Engineer: How does a binder cover greasy side chains spread over loops and helices while also suiting the charged residues among them? That is the problem on this HNH nuclease domain-containing protein from Halomonas.

The target sequence is: MGTERKAWTDIHRLLALSLYCRLTFGQLHRERSEVIWLAERMGRSASSVAMKLSNYASLDPEVLALGKKGLTGASHQDRLLWQRFIAEPETVARECEAAWLALGAEVERDEQENDYTGQDTVVLQKRRVGQSLFRKAVMIRYDTRCVITGLRHEDLLIASHIVPWQSRPEFRLDPANGLSLNALHDRAFDKGLLAIDAEDRIRVSPELAEVG

The starting minibinder is: MKDLTDKQILKILKLAVKFAKKTIMKNPKDKDFLEFAYRMLKNIKYFAKKLEKVAELNEEEMDLLEELYKNIKEGLKEVEKRLKEVKEEEEAQ

This is the structural model for those sequences.
Amino acid sequence: MGTERKAWTDIHRLLALSLYCRLTFGQLHRERSEVIWLAERMGRSASSVAMKLSNYASLDPEVLALGKKGLTGASHQDRLLWQRFIAEPETVARECEAAWLALGAEVERDEQENDYTGQDTVVLQKRRVGQSLFRKAVMIRYDTRCVITGLRHEDLLIASHIVPWQSRPEFRLDPANGLSLNALHDRAFDKGLLAIDAEDRIRVSPELAEVG
Amino acid sequence: MKDLTDKQILKILKLAVKFAKKTIMKNPKDKDFLEFAYRMLKNIKYFAKKLEKVAELNEEEMDLLEELYKNIKEGLKEVEKRLKEVKEEEEAQ
Repeated sequence: MGTERKAWTDIHRLLALSLYCRLTFGQLHRERSEVIWLAERMGRSASSVAMKLSNYASLDPEVLALGKKGLTGASHQDRLLWQRFIAEPETVARECEAAWLALGAEVERDEQENDYTGQDTVVLQKRRVGQSLFRKAVMIRYDTRCVITGLRHEDLLIASHIVPWQSRPEFRLDPANGLSLNALHDRAFDKGLLAIDAEDRIRVSPELAEVG
Repeated sequence: MKDLTDKQILKILKLAVKFAKKTIMKNPKDKDFLEFAYRMLKNIKYFAKKLEKVAELNEEEMDLLEELYKNIKEGLKEVEKRLKEVKEEEEAQ
């Protein structure tokens, strides 16, 4: 008796979507350790998961903006989830966090892994999941461009929070609270403000926070 | 942990609007950059409105917010005008 194919559940689609948002385009293959690990937890082949990730890539404007394409043939349910992510990115990010939290609790019950509490490990995994969806949503809102330069950077674009999410939890996963920045400018932005010291240059200066 | 005052947050938004306006001025006929500047201004406006709903702004901060809205409105009018001109030029060709 051969292995019966499993239908994709809503939870498995969310887990795959969150993994998609954590990986780069070149990492969406069946030999990637994260793909293999997730496939085992889903009871699926690594090829099945890699195909789902590539289907999400075909829907992703960031992929298209960088001149790449995913695998055509995304299912109706994949398209509905992606459309919901675009329309309600914060809600979908929280659903992804909840799905990964439940998976993390299952893993924790199966074994002891660290000297730290399992709750701390799960919180760290949840935070990384939410951050990856937040980043993807911010990149889409800003057309994969740095707000300072207007240029696209495949490997250097970071989503920075405008309001630190510890200060206002309601903004943690809201892409409206994000700016798409080149990694160099993200570091300067995190130190308070970017400085403009000539008409053609940008510099970091805490004094610009006081321009009023 | 980084704590930003509401005044500092409003100045950050003002700077982001300045970059959007700079993008318009540097690329007055480039549809892609103009659409990007439009997205920036709409995104900043949306966040400013969310901040206004949850923040207890003092008089100085309200003045900054009103100026921010004015600058956003001016930027949106300019980018919409330029996008219309680009579309009309494309249709005439």

Analyst: The binder lays two helices across the site, and each variant is compared with the incumbent, the best design so far. All structures and binding effects here are computed, and only experiments could confirm them.

Engineer: What is the expected outcome of K2V+V54Q relative to the starting design?

Analyst: Binding is predicted to be severely impaired. Binder K2, in the opening loop, only grazes target P164, while V54 on helix 2 rests against target F171. The variant has no reliable pose. A polar amide may suit that ring poorly, but neither substitution is tested alone.

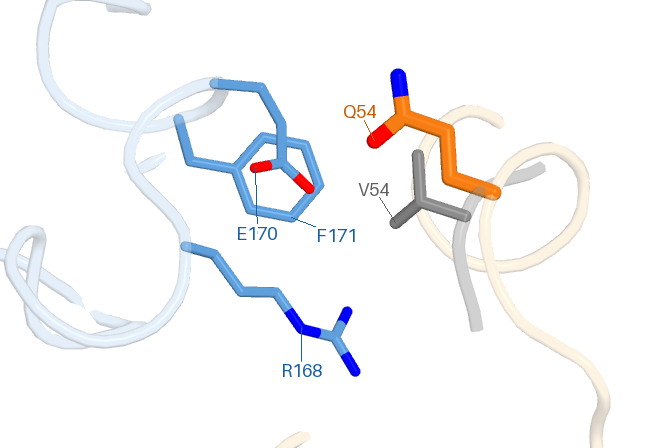
V54Q beside target R168, E170 and F171, with the old side chain gray, the new one orange and target residues blue. Dashes in these pictures mark polar contacts in a single prediction; the description keeps to bonds found in a majority of the models.

Engineer: Suppose M40L were present. Would the binder be poorer?

Analyst: Yes, much poorer in the prediction, with no dependable placement. M40 on helix 2 lies against target Y142 and V147. Leucine is also hydrophobic, so the spot may need methionine's slender, flexible shape.

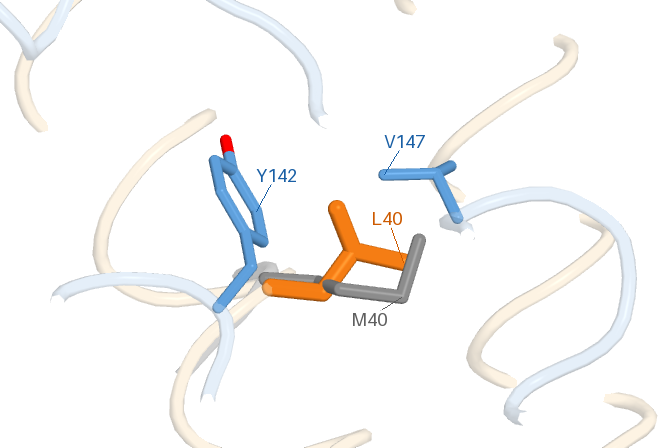
M40L with target Y142 and V147.

Engineer: Is D3N+L15F an upgrade?

Analyst: No, it's a large predicted downgrade. Binder loop residue D3 brushes target S167, and L15 on helix 1 meets target L193 and I196. Phenylalanine might crowd that patch, but without a credible pose its effect can't be separated from the lost charge.

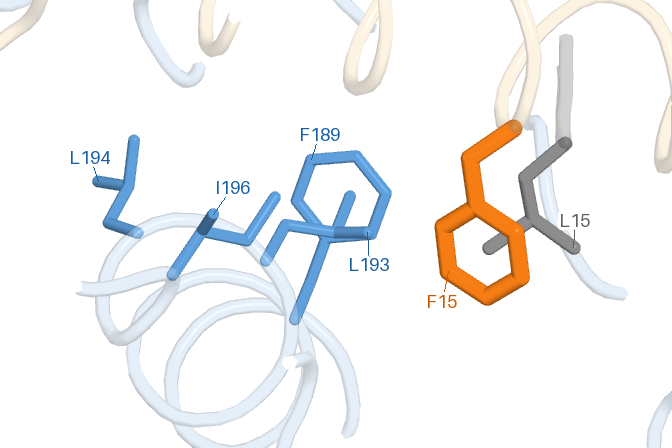
L15F with target F189, L193, L194 and I196.

Engineer: How is K22S+Y46R expected to fare?

Analyst: Binding is predicted to be impaired. Binder position 22 on helix 1 has no lasting target contact in either form. Y46 on helix 2 sits against target A176, whereas arginine there lands near target R141, suggesting repulsion between like charges. Binder N43 also loses its packing and backbone hydrogen bond with R141, though it gains a hydrogen bond to target Y142.

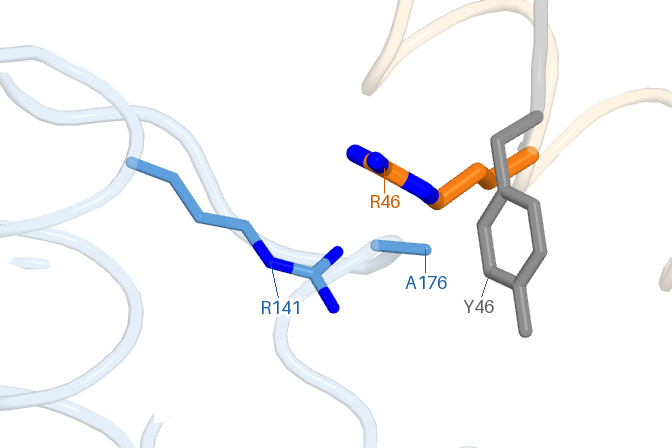
Y46R with target R141 and A176.

Engineer: Would L13Q make a poorer binder?

Analyst: Yes, it's modelled as far poorer, with no convincing pose. L13 on helix 1 touches target I162. Glutamine probably puts an amide where it must shed water without finding hydrogen-bond partners.

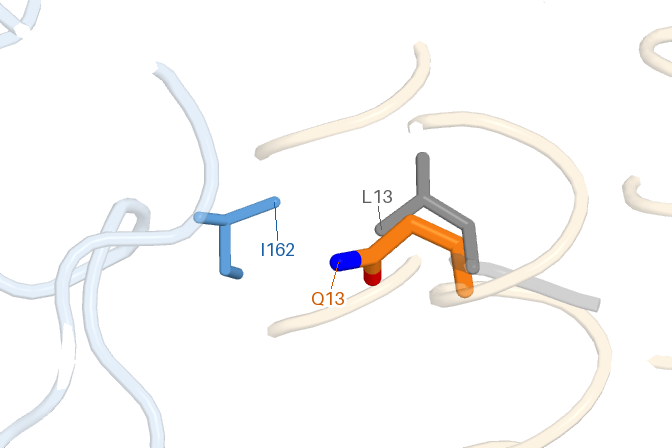
L13Q with target I162.

Engineer: Is F33E+A55M an upgrade over the incumbent?

Analyst: No, it's a predicted downgrade. F33 on helix 2 covers target G150, and glutamate trades that for a salt bridge with target R145. Binder loop position 55 only skims target R168 either way. Glycine leaves backbone accessible to a flat ring, and that contact may be worth more than a surface ion pair, though the paired change leaves this uncertain.

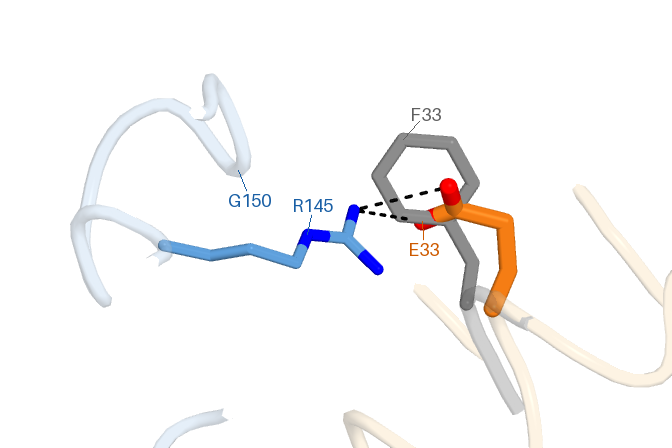
F33E with target R145 and G150.

Engineer: What is the outlook for I12Y+F33W?

Analyst: Computed binding is greatly impaired, and no trustworthy pose emerges. I12 on helix 1 nestles against target F189 and L193, while binder F33 covers target G150. Both substitutions add bulk, so either could prevent a close fit.

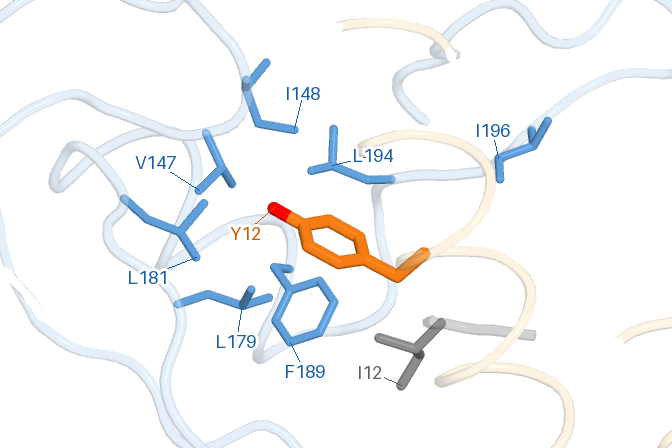
I12Y among target V147, I148, F189, L194 and I196.

Engineer: Suppose K22E+L51Y were present. Would binding suffer?

Analyst: No, it's predicted to improve, and this variant becomes the incumbent. L51 on helix 2 hardly reaches target R168 and F171, but tyrosine settles against target V163. Binder position 22 still makes no steady contact. Elsewhere, binder I9 gains target I162, and binder K11 gains target I196 and a salt bridge to D200, while binder K18 loses I196. The ring's added packing is a plausible cause, but the charge reversal may contribute.

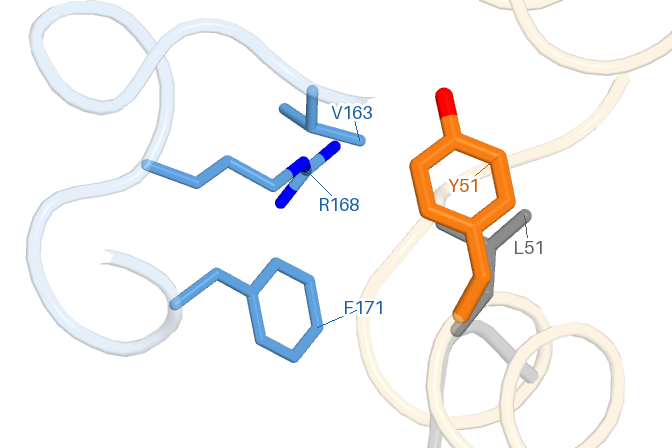
L51Y with target V163, R168 and F171.

Engineer: Is adding T23M an upgrade?

Analyst: Yes, it's a predicted upgrade, carried forward with K22E+L51Y. T23 on helix 1 has no stable target contact, whereas methionine reaches target G150. The longer nonpolar chain seems to extend the patch that binder F33 covers. Binder D32 also gains a salt bridge with target R145, while binder K11 loses its recent contacts.

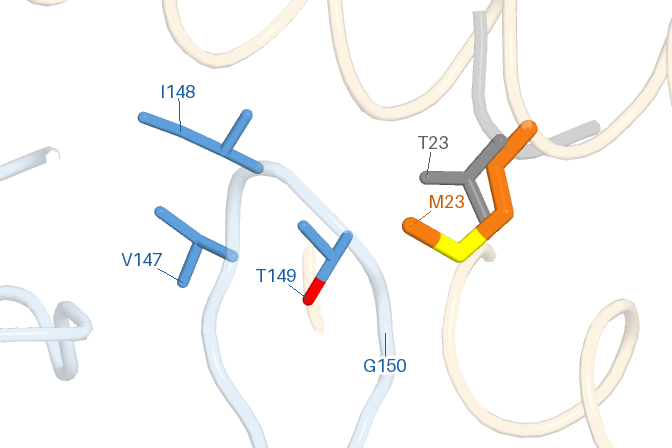
T23M with target V147, I148, T149 and G150.

Engineer: How does I12L+M40F compare with that incumbent?

Analyst: Binding is expected to be heavily impaired, with no reliable placement. In the incumbent, binder I12 meets target L194, and binder M40 meets target Y142 and V147. Both replacements stay hydrophobic but change shape. The M40L result makes position 40 a suspect, without clearing I12L.

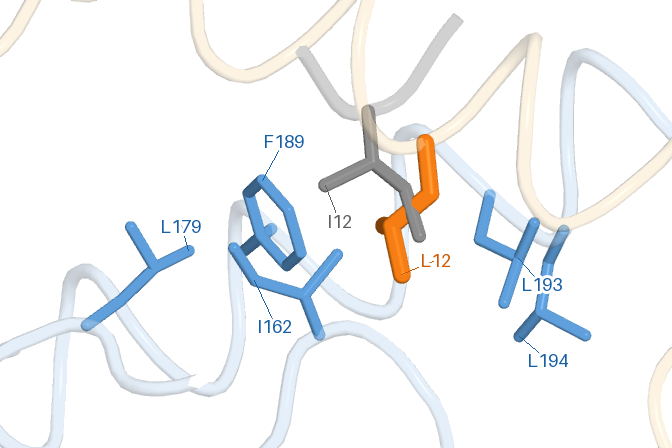
I12L with target I162, L179, F189, L193 and L194.

Engineer: Would the binder be poorer with F33E+Y51L?

Analyst: Yes, far poorer by prediction, and its pose is uncertain. The variant removes the binder's F33 ring from target G150 and L151, and its Y51 ring from target V163. The drop exceeds that for F33E+A55M, perhaps because two separate patches weaken together.

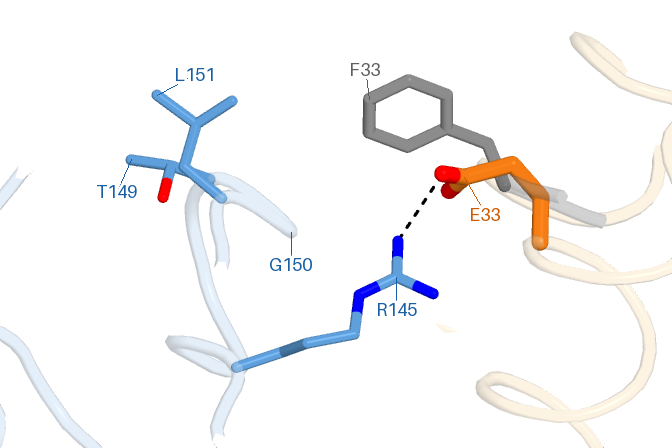
F33E with target R145, T149, G150 and L151.

Engineer: Does F33K+M40R count as an upgrade?

Analyst: No, it's a steep computed downgrade, without a credible pose. Positive charges replace the binder side chains covering target G150, L151, Y142 and V147. Burying charge is costly, and nearby target R145 might add repulsion, but this pair can't apportion the loss.

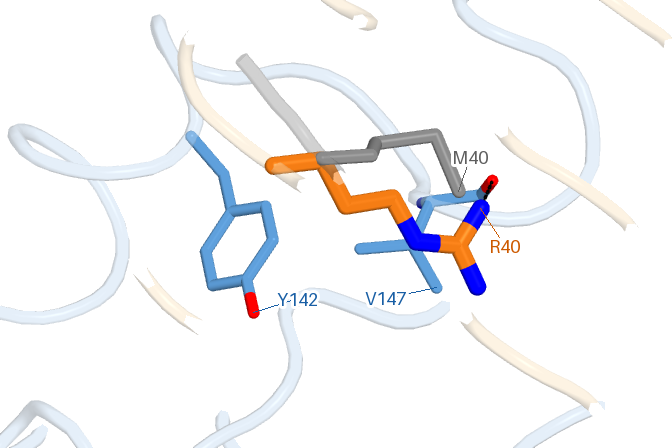
M40R with target Y142 and V147.

Engineer: What is expected of L15Y+F33L?

Analyst: Predicted binding is impaired. In the incumbent, binder L15 contacts target F189 and I202. Tyrosine leaves F189, lies against target I196, D200, R201 and I202, and hydrogen-bonds to the backbones of D200 and R201. Binder L33 keeps target G150 but loses L151, and binder D32 loses its salt bridge to target R145. The new contacts apparently don't repay the losses, though either substitution could be responsible.

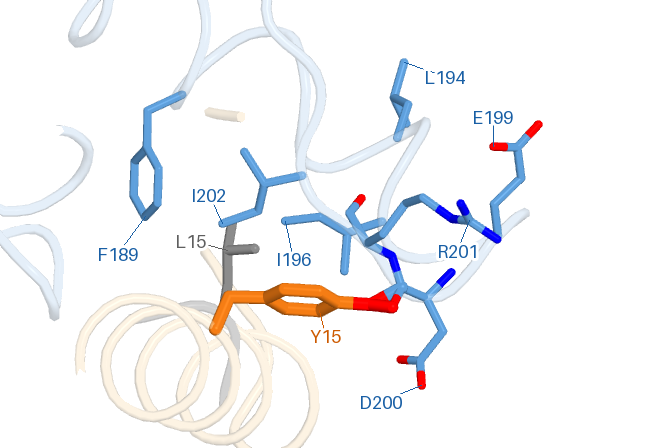
L15Y with target F189, I196, D200, R201 and I202.

Engineer: Suppose K2H+D3G were present. Would the binder be poorer?

Analyst: No, it's predicted to be about as good, and the incumbent stays. In the binder's opening loop, histidine gives up K2's faint contact with target P164 and S167, and glycine loses D3's hydrogen bond to S167. Meanwhile binder K11 picks up target I196 and a salt bridge with D197, and binder L15 gains target G192. Either the loop contacts matter little or these gains offset them.

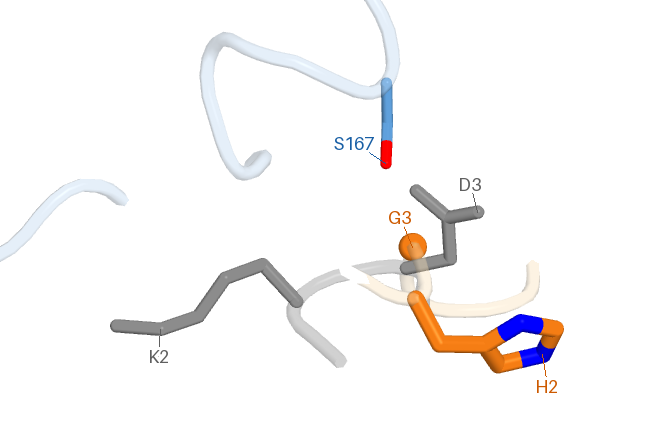
K2H+D3G near target S167, with the old binder laid onto the new pose.

Engineer: Is M40R alone an upgrade?

Analyst: No, it's a major predicted downgrade, with no dependable pose. Arginine is long and flexible like methionine, but its charged tip probably suits the surface of target Y142 and V147 poorly. It is enough to cause a large loss without F33K.

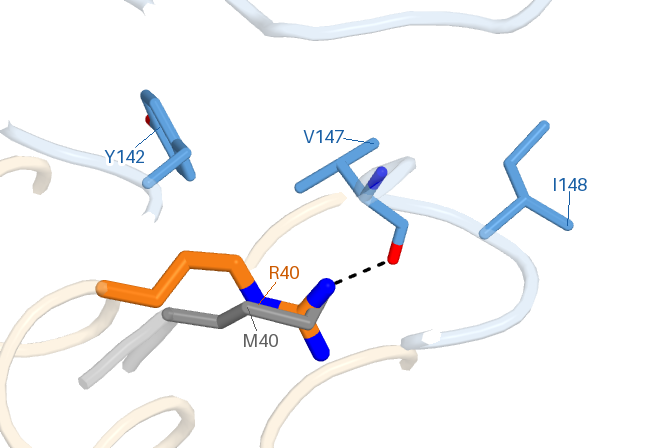
M40R with target Y142, V147 and I148.

Engineer: Which design is best overall?

Analyst: The one carrying K22E+T23M+L51Y, which has a confidently modelled interface and is predicted to bind far better than the start.

Its sequence is: MKDLTDKQILKILKLAVKFAKEMIMKNPKDKDFLEFAYRMLKNIKYFAKKYEKVAELNEEEMDLLEELYKNIKEGLKEVEKRLKEVKEEEEAQ

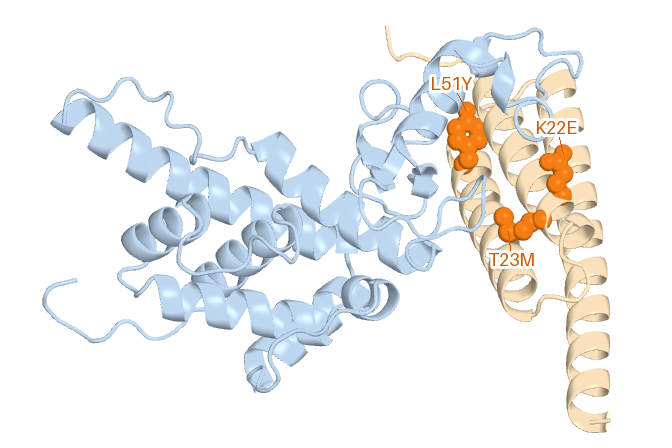
The whole final complex, with the target pale blue, the binder pale orange and the side chains changed by K22E+T23M+L51Y as orange spheres.

Engineer: So what does this target want from a binder?

Analyst: The predictions favor closely fitted nonpolar side chains on both helices. Single substitutions give the clearest support: binder M40 against target Y142 and V147, binder L13 against target I162, and binder M23 reaching target G150. Paired substitutions suggest keeping the binder's aromatic F33 over target G150 and L151, and its Y51 on target V163. They also point to aliphatic side chains at binder positions 12, 15 and 54, facing target L194, F189 and F171 respectively.

Binder F19, F36 and F47 supply further modelled packing, and binder D6, D32 and K50 pair with target R168, R145 and D174, although no variant changes those residues. Binder positions 2 and 3 appear more tolerant, at least of K2H+D3G.

The predictions disfavor polar or charged groups on the nonpolar patches, and leucine or arginine in place of binder M40. More tentatively, they argue against bulkier rings at binder positions 12, 15 and 40, and against a positive charge beside target R141. They give little reason to trade snug packing for an extra hydrogen bond or salt bridge.